# Nanobody edits at the interface with CutA

The target is the divalent-cation tolerance protein CutA from Verrucomicrobiota.

Target sequence: MKLALTTFATQEEAAAVVRQLLEERVIACGTILPPARSLYVWHGKVEDSTESVVLLKTGASRLDDLRERLLALHPYDTPEFVVLDPETASPAYLAWVRQSCGE

Starting nanobody, numbered sequentially rather than by an antibody scheme: QVQLVESGGGLVQAGGSLRLSCAASGFTFAILYMAWYRQAPGKEREWVAAIYVDYDSIKYADSVKGRFTISRDNAKNTVYLQMNSLKPEDTAVYYCYVLGKNKYWGQGTQVTVSA

The two are predicted to dock like this:
């Protein structure tokens, strides 16, 4: 399985996109975290924004499809898409993830 | 070809009302989510209101709750935004957003609320 991080400006936008990705079976699960503060430097200034971080769970074979579909659906022109590779997962959970993505 | 056409913007005094329309055409697939965004000069585009078509669920940004009403006409693939009790801070370009197979943006309609 693979994990992917992405970020939305609002919970509502995140829910709309996660719902569509589930319908397309390119993810098994999309967890929308509570609103977070993002601090970063932009044009020489520290910015402080409220964002919604989303953790997407998918099968390894669906990762390229997920990237393509997220880019096509996300309201941002250049959305965050950062992939994490789990060291391990419980066998039952991994089986559920693979089945949910049509693996 | 997919097209989104916004209309109904204009100049209005504070406390006034406007009704925005967004006509969606050229879709060969189901529309699942329709929303309004706005962008004030020098600001990032912000989400205002949305309809989840499949569940008839409606959501609003806190800044517009109780003043704005989003609705749609299923037969015409048109979404509306009734804006009441308008304030100068509502001044922005208002954009229609449609989510289906892909994301689609309209060209925008200007709303100006004078003090």
């Amino acid at each position: 399985m693979k994990l992917a991080l992405t970020t939305f400006a609002t919970q509502e936008e995140a829910a709309a996109v996660v719902r569509q990705l589930l319908e397309e079976r390119v993810i098994a699960c999309g967890t929308i975290l509570p609103p977070a503060r993002s601090l970063y430097v932009w044009h020489g200034k520290v910015e402080d924004s409220t964002e919604s971080v989303v953790l997407l769970k998918t099968g390894a074979s669906r990762l390229d499809d997920l990237r393509e579909r997220l880019l096509a659906l996300h309201p941002y022109d250049t959305p965050e898409f950062v992939v994490l590779d789990p060291e391990t997962a419980s066998p039952a959970y991994l089986a559920w993830v693979r089945q949910s993505c049509g693996e | 070809q997919v097209q989104l056409v916004e209309s109904g913007g204009g100049l209005v005094q504070a406390g006034g009302s406007l009704r925005l329309s967004c006509a969606a055409s050229g879709f060969t697939f189901a529309i699942l989510y329709m929303a309004w965004y706005r962008q004030a000069p020098g600001k990032e585009r912000e989400w205002v209101a949305a309809i989840y078509v499949d569940y008839d669920s409606i959501k609003y940004a806190d800044s517009v709750k109780g003043r704005f009403t989003i609705s749609r006409d299923n037969a015409k693939n048109t979404v509306y935004l009734q804006m009441n009790s308008l304030k100068p801070e509502d001044t922005a370009v208002y954009y229609c957003y449609v989510l289906g197979k892909n994301k689609y943006w309209g060209q925008g309609t200007q709303v100006t609320v004078s003090a």

All structures and changes in binding described here are computed predictions, not measurements.

## CDR1, CDR2 and the target's helical face

Round 1 makes the CDR1 edit Y33I, and the predicted call is better. The starting binder cannot be placed reliably, whereas the variant docks with Ile33 against the target's Glu13 and Ala16. A compact, branched side chain probably fits this helix surface better than a long aromatic one. This variant becomes the baseline.

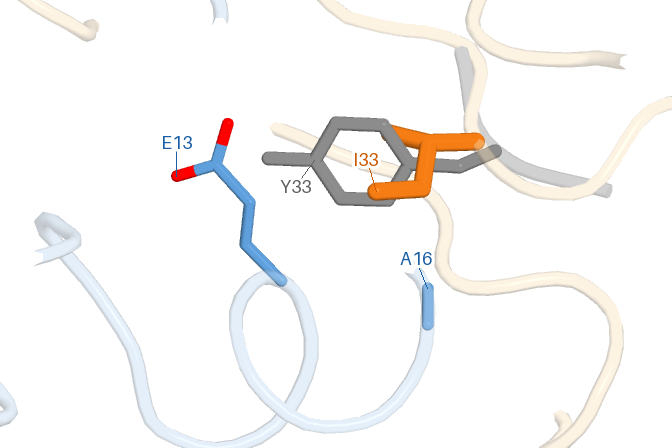
Y33I beside target Glu13 and Ala16, with the old binder laid onto the new pose (old side chain gray, new orange, target residues blue). Each close-up shows one of several predicted models, with close polar atoms joined by dashes; the discussion ignores those that don't recur across predictions.

In round 2, Y55H + G100R is a large predicted loss for binding and is dropped. In the baseline, CDR2 Tyr55 rests on target Glu12 and Ala15 and hydrogen-bonds to Arg19, while CDR3 Gly100 grazes target Gln20 and Leu73. The variant has no dependable placement, and either edit could be responsible.

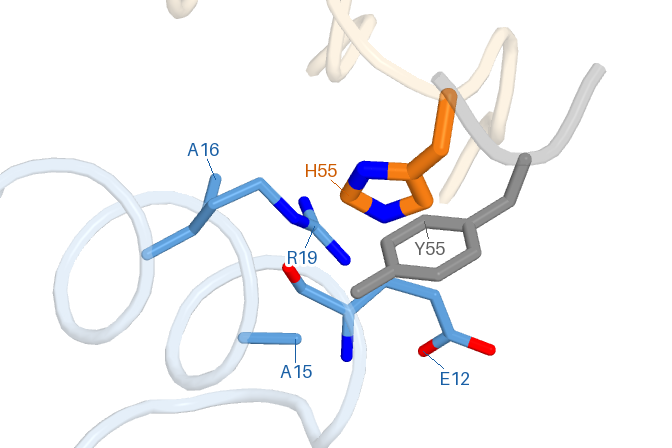
Y55H with target Glu12, Ala15, Ala16 and Arg19.

Round 3 applies L32M + Y52F + K101E, and the modelled hold on the target is tighter. In CDR1, Leu32 only skims target Ala16 and Gln20, but the flexible Met32 settles against Ala16. In CDR2, Phe52 gives up the tyrosine's hydrogen bond to target Thr10 yet stays against Glu12 and Glu13. CDR3 residue 101 keeps its backbone hydrogen bond to target Arg69. The credit cannot be divided, and all three edits enter the baseline.

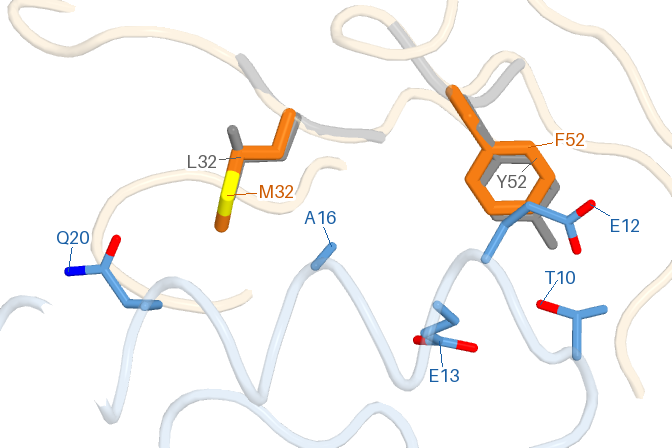
Y52F and L32M with target Thr10, Glu12, Glu13, Ala16 and Gln20.

Judged against the baseline, the F52R + Y55E + L99S variant of round 4 has a far looser predicted hold. It no longer docks convincingly. The edits replace the Phe52 ring on target Glu12 and Glu13, the Tyr55 ring beside target Ala15 and Arg19, and CDR3 Leu99 on target Leu73. Losing so much nonpolar surface may be the cause, and none is kept.

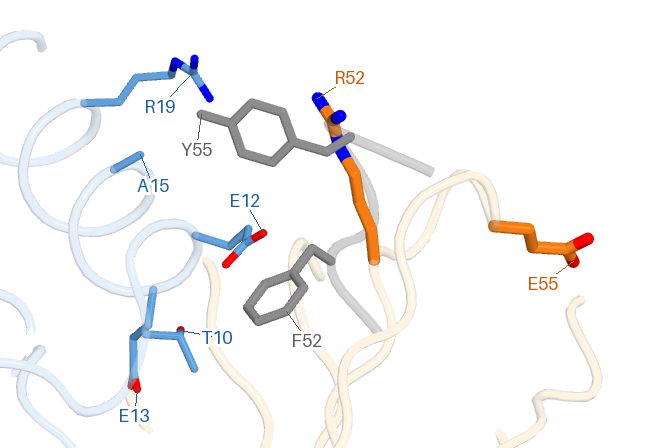
F52R and Y55E, laid onto the earlier design's pose, with target Thr10, Glu12, Glu13, Ala15 and Arg19.

In round 5, Y55E alone is expected to lower affinity sharply and is rejected. Tyr55 had covered target Ala15 and hydrogen-bonded to Arg19, and with Glu55 no clear binding mode emerges. Glutamate could in principle pair with that arginine, but the binder's Asp54 already does so, and adjacent carboxylates may repel or compete.

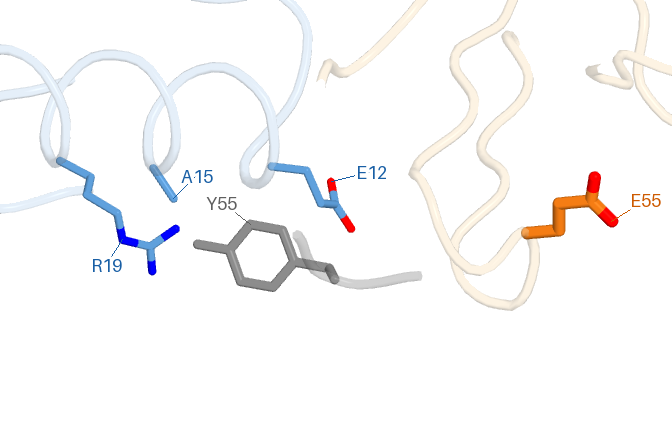
Y55E, laid onto the earlier design's pose, with target Glu12, Ala15 and Arg19.

Round 6 tests M32L + I33Y + N102D, and the predicted call is far worse. The edits undo both CDR1 changes at target Ala16 and Glu13, and they charge the CDR3 residue that hydrogen-bonds to target Arg69. Placement becomes uncertain, as it was with Tyr33 at the start, though that edit is not isolated here. The baseline stands.

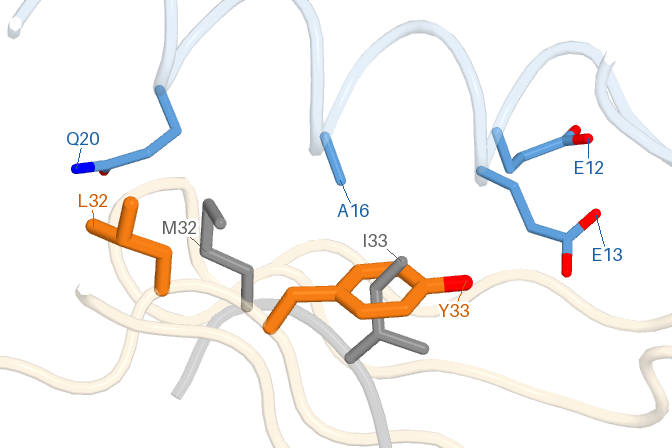
I33Y and M32L with target Glu12, Glu13, Ala16 and Gln20.

In round 7, I33S + F52Y + Y55D is a heavy loss for predicted binding and is discarded. No trustworthy complex results. Tyr52 was compatible with docking earlier, so suspicion falls more on Ser33, which offers little nonpolar surface to target Ala16, and on Asp55, which puts another acid beside the binder's Asp54.

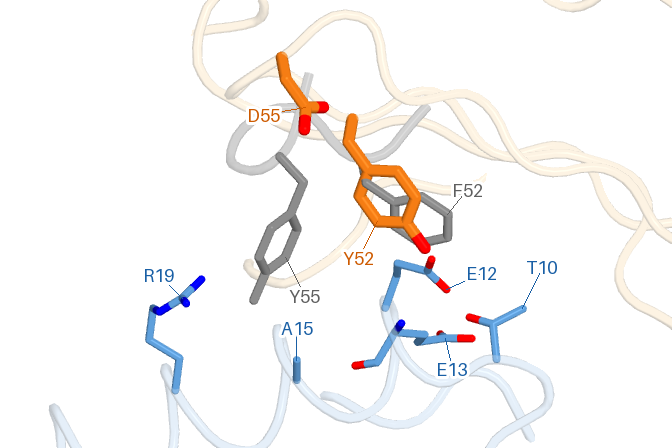
F52Y and Y55D, laid onto the earlier design's pose, with target Thr10, Glu12, Glu13, Ala15 and Arg19.

Round 8 introduces M32F + F52R, and the computed hold is much looser. The binder's position is unresolved, and neither edit is retained. A rigid ring may fit poorly where Met32 meets target Ala16. Arginine would complement the charge of target Glu12 and Glu13, but may be unable to replace the flat face of Phe52.

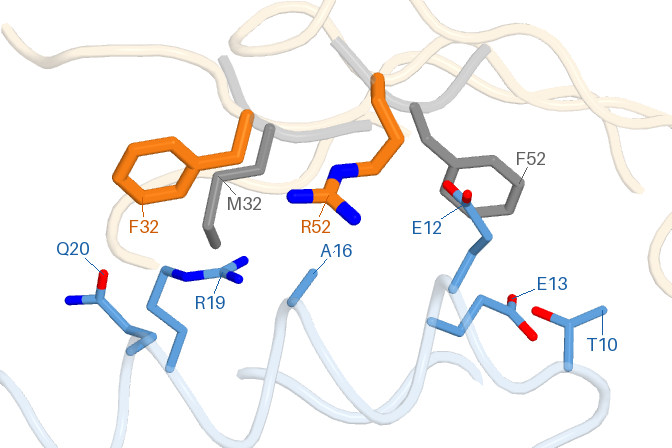
F52R and M32F with target Thr10, Glu12, Glu13, Ala16, Arg19 and Gln20.

## CDR2 and the charged patch at target Glu12 and Arg19

Against the baseline, round 9's D54V + Y55E variant has a firmer predicted hold. Val54 trades the aspartate's salt bridge to target Arg19 for nonpolar contact with the same residue. Glu55 takes over the salt bridge and lies against target Glu12. Because Y55E alone fared badly on the same baseline, D54V is what makes it acceptable, plausibly by leaving a single acid facing the arginine. Valine alone is untested, and both edits are carried forward.

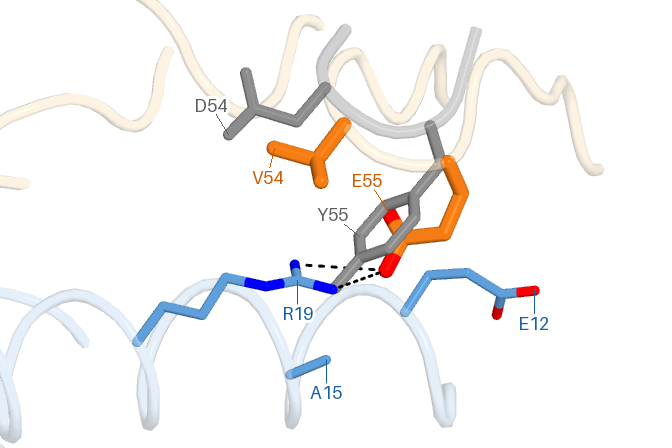
Y55E and D54V with target Glu12, Ala15 and Arg19.

In round 10, F52H is expected to reduce affinity and is not adopted. Phe52 now spans target Thr10, Glu12 and Glu13, whereas His52 reaches only Glu12. The smaller, more polar ring appears to cover this patch less well.

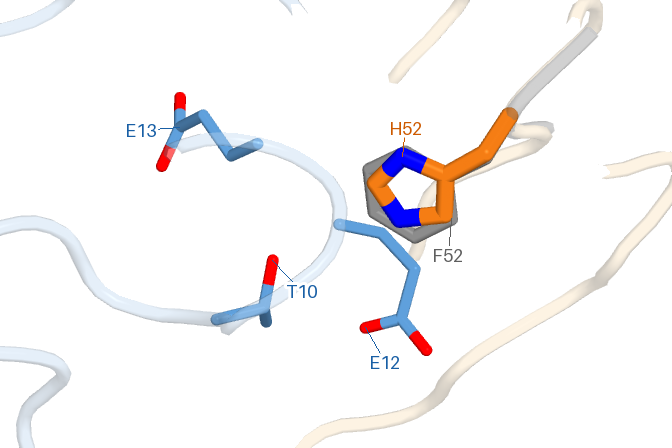
F52H with target Thr10, Glu12 and Glu13.

Round 11 combines E55S + K59H, and the predicted call is much worse. Both CDR2 residues had formed salt bridges, Glu55 with target Arg19 and Lys59 with target Glu12. Serine is uncharged, and histidine is shorter than lysine and mostly neutral. Losing these pairings probably explains why no stable placement is found, though their shares are unknown. The baseline is unchanged.

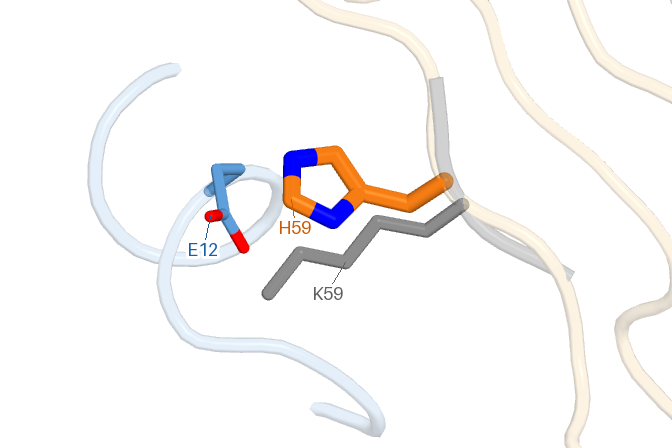
K59H with target Glu12.

## CDR3 near target Leu73 and Pro75, alongside CDR1 and CDR2

In round 12, F52V + Y97R is a large modelled loss for binding and is set aside. Phe52 had covered target Thr10, Glu12 and Glu13, and CDR3 Tyr97 had rested on target Pro75. Aromatic rings suit proline's nonpolar surface, and valine covers much less than phenylalanine, so either edit could account for the uncertain docking.

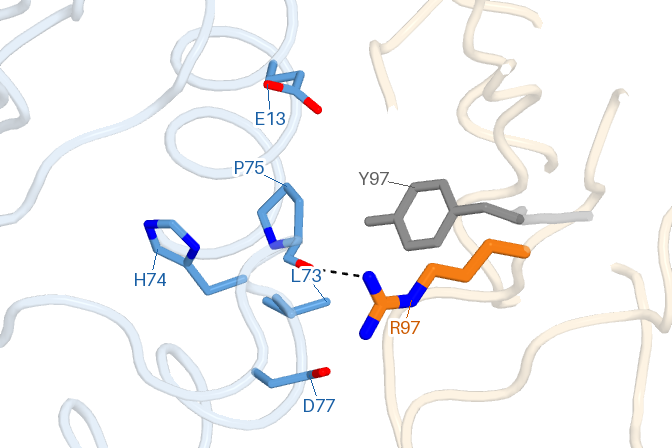
Y97R with target Glu13, Leu73, His74, Pro75 and Asp77.

Round 13 makes S57R + K59H + E101S, and the predicted hold is far looser. The variant cannot be positioned with confidence and is dropped. CDR2 Ser57 only brushes target Glu12, and Glu101 bonds to target Arg69 through its backbone, which serine shares. Loss of the Lys59 salt bridge to target Glu12 is therefore a plausible cause, but an unproven one.

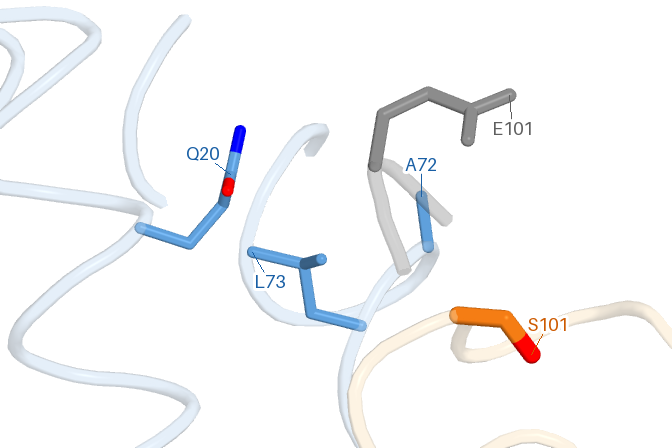
E101S, laid onto the earlier design's pose, with target Gln20, Ala72 and Leu73.

Compared with the baseline, the E55K variant of round 14 has a much looser computed hold. The salt bridge to target Arg19 disappears, Lys55 only grazes target Glu12, and the binder's Val54 also loses contact with Arg19. Repulsion between lysine and arginine probably pushes this part of CDR2 away. Glu55 stays.

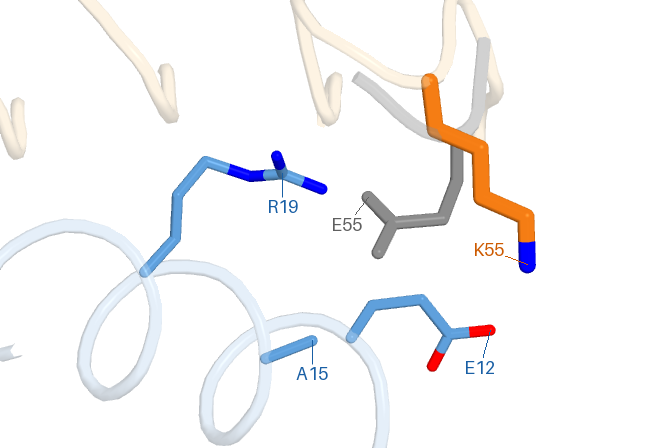
E55K with target Glu12, Ala15 and Arg19.

In round 15, I33D + N102D is expected to lower affinity greatly and is rejected. No reliable complex is obtained. Asp33 replaces nonpolar contact at target Ala16 with a charge next to target Glu13, which is likely unfavorable. Asp102 might pair with target Arg69, the asparagine's hydrogen-bond partner, but its own effect cannot be separated.

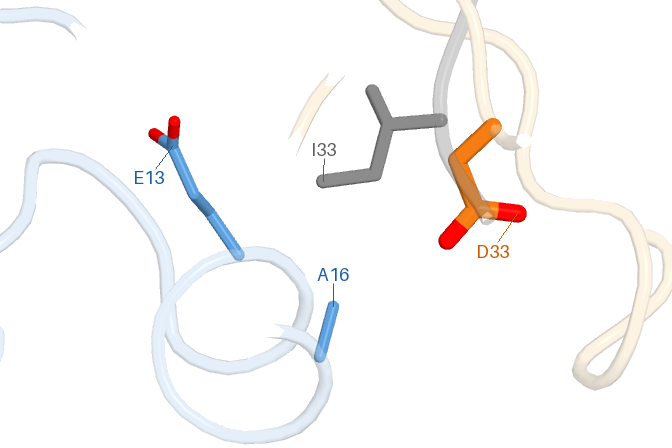
I33D, laid onto the earlier design's pose, with target Glu13 and Ala16.

Round 16 tries G100K, and the predicted call is worse. Like glycine, Lys100 makes only marginal contact with target Gln20 and Leu73, while the binder's Lys103 loses its contact with Leu73. A long, positive side chain may disturb the loop, which would also fit the result with Arg100 in round 2. The edit is not kept.

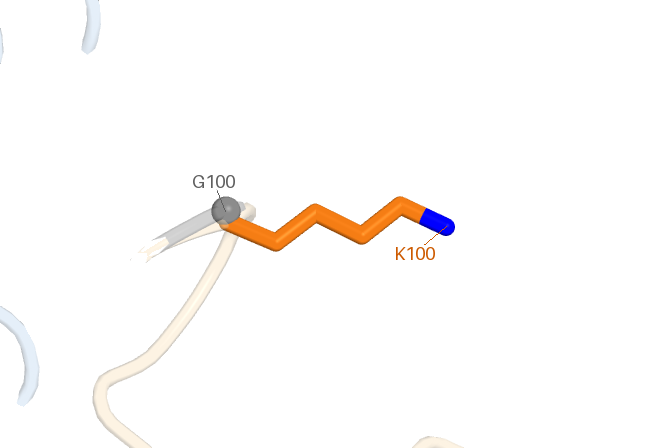
G100K, with no target residue close enough to be drawn.

In round 17, F52H + S57Y + Y97L is a large predicted loss for binding and is discarded. The docking becomes indeterminate. His52 is already unfavorable alone, and the bigger drop suggests a further cost, either from a bulky Tyr57 near target Glu12 or from removing the Tyr97 ring from target Pro75.

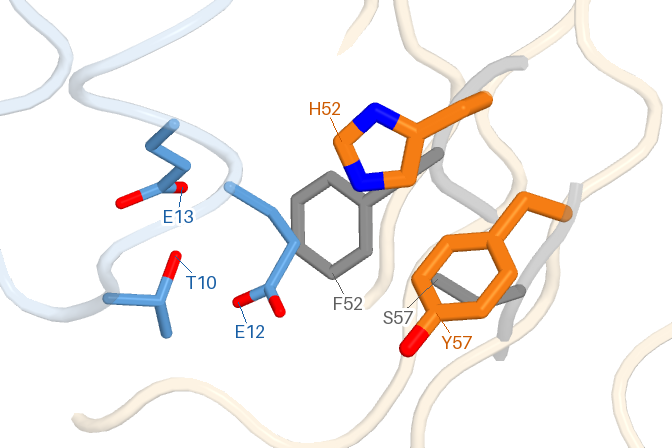
F52H and S57Y with target Thr10, Glu12 and Glu13.

Round 18 makes G100S, and the modelled hold is tighter, so the edit joins the baseline. Ser100 skims target Gln20 and Leu73 just as glycine does, so the contacts do not explain the gain. Serine may restrict the loop's flexibility without adding much bulk.

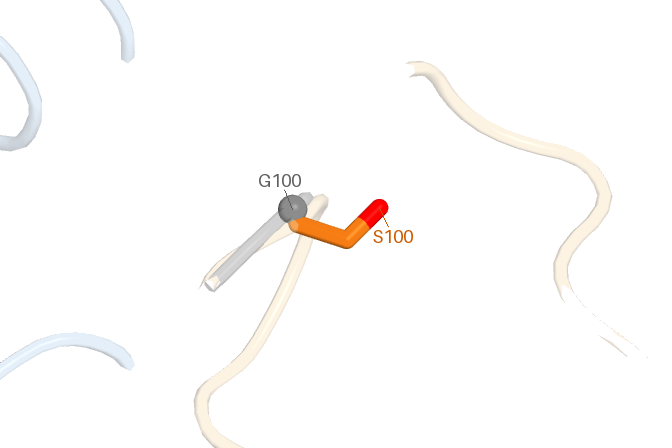
G100S, with no target residue close enough to be drawn.

## The complete interface

The best design carries L32M + Y33I + Y52F + D54V + Y55E + G100S + K101E. It is predicted to bind far better than the start, although its interface is modelled with only moderate confidence.

Final sequence: QVQLVESGGGLVQAGGSLRLSCAASGFTFAIMIMAWYRQAPGKEREWVAAIFVVEDSIKYADSVKGRFTISRDNAKNTVYLQMNSLKPEDTAVYYCYVLSENKYWGQGTQVTVSA

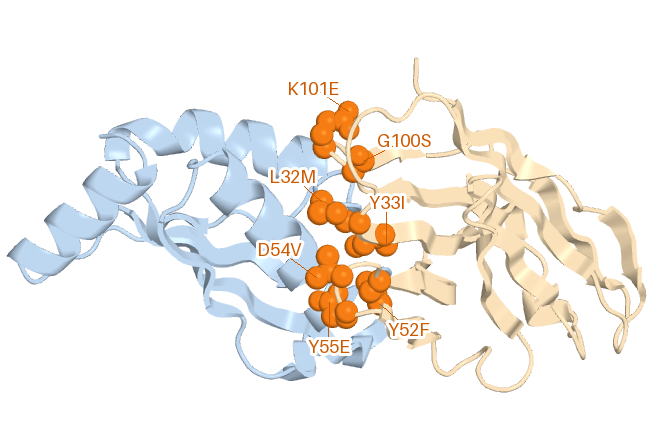
The final complex, with the target pale blue, the binder pale orange and side chains that differ from the start as orange spheres.

On the target's helix from Glu12 to Gln20, the predictions favor nonpolar contact flanked by matched charges. The binder's Ile33 fits against target Glu13 and Ala16, Phe52 covers Glu12 and Glu13, and Met32 ends up against Gln20. Target Arg19 is best served by nonpolar Val54 beside acidic Glu55, while target Glu12 pairs with the binder's Lys59.

At the target's Arg69 to Tyr76 segment, the favored design keeps a small serine at binder position 100 and leucine at 99 against target Leu73. Binder Tyr97, Tyr37 and Trp105 surround target Pro75, and both tyrosines hydrogen-bond to target Glu13. Asn102 and the Glu101 backbone bond to target Arg69, and Lys103 bonds to the target backbone at Leu71, Ala72, His74 and Tyr76. Framework Glu44 and Trp47 meet target Trp42 and Thr10. Apart from position 100, these residues are supported by modelled contacts or combined edits rather than isolated tests.

The predictions argue against tyrosine at binder position 33, histidine at 52, acids at both 54 and 55, and lysine at 55 or 100. On the weaker evidence of combined edits, they also disfavor small polar or acidic residues at 33, removing the rings at 52 or 97, and giving up Lys59.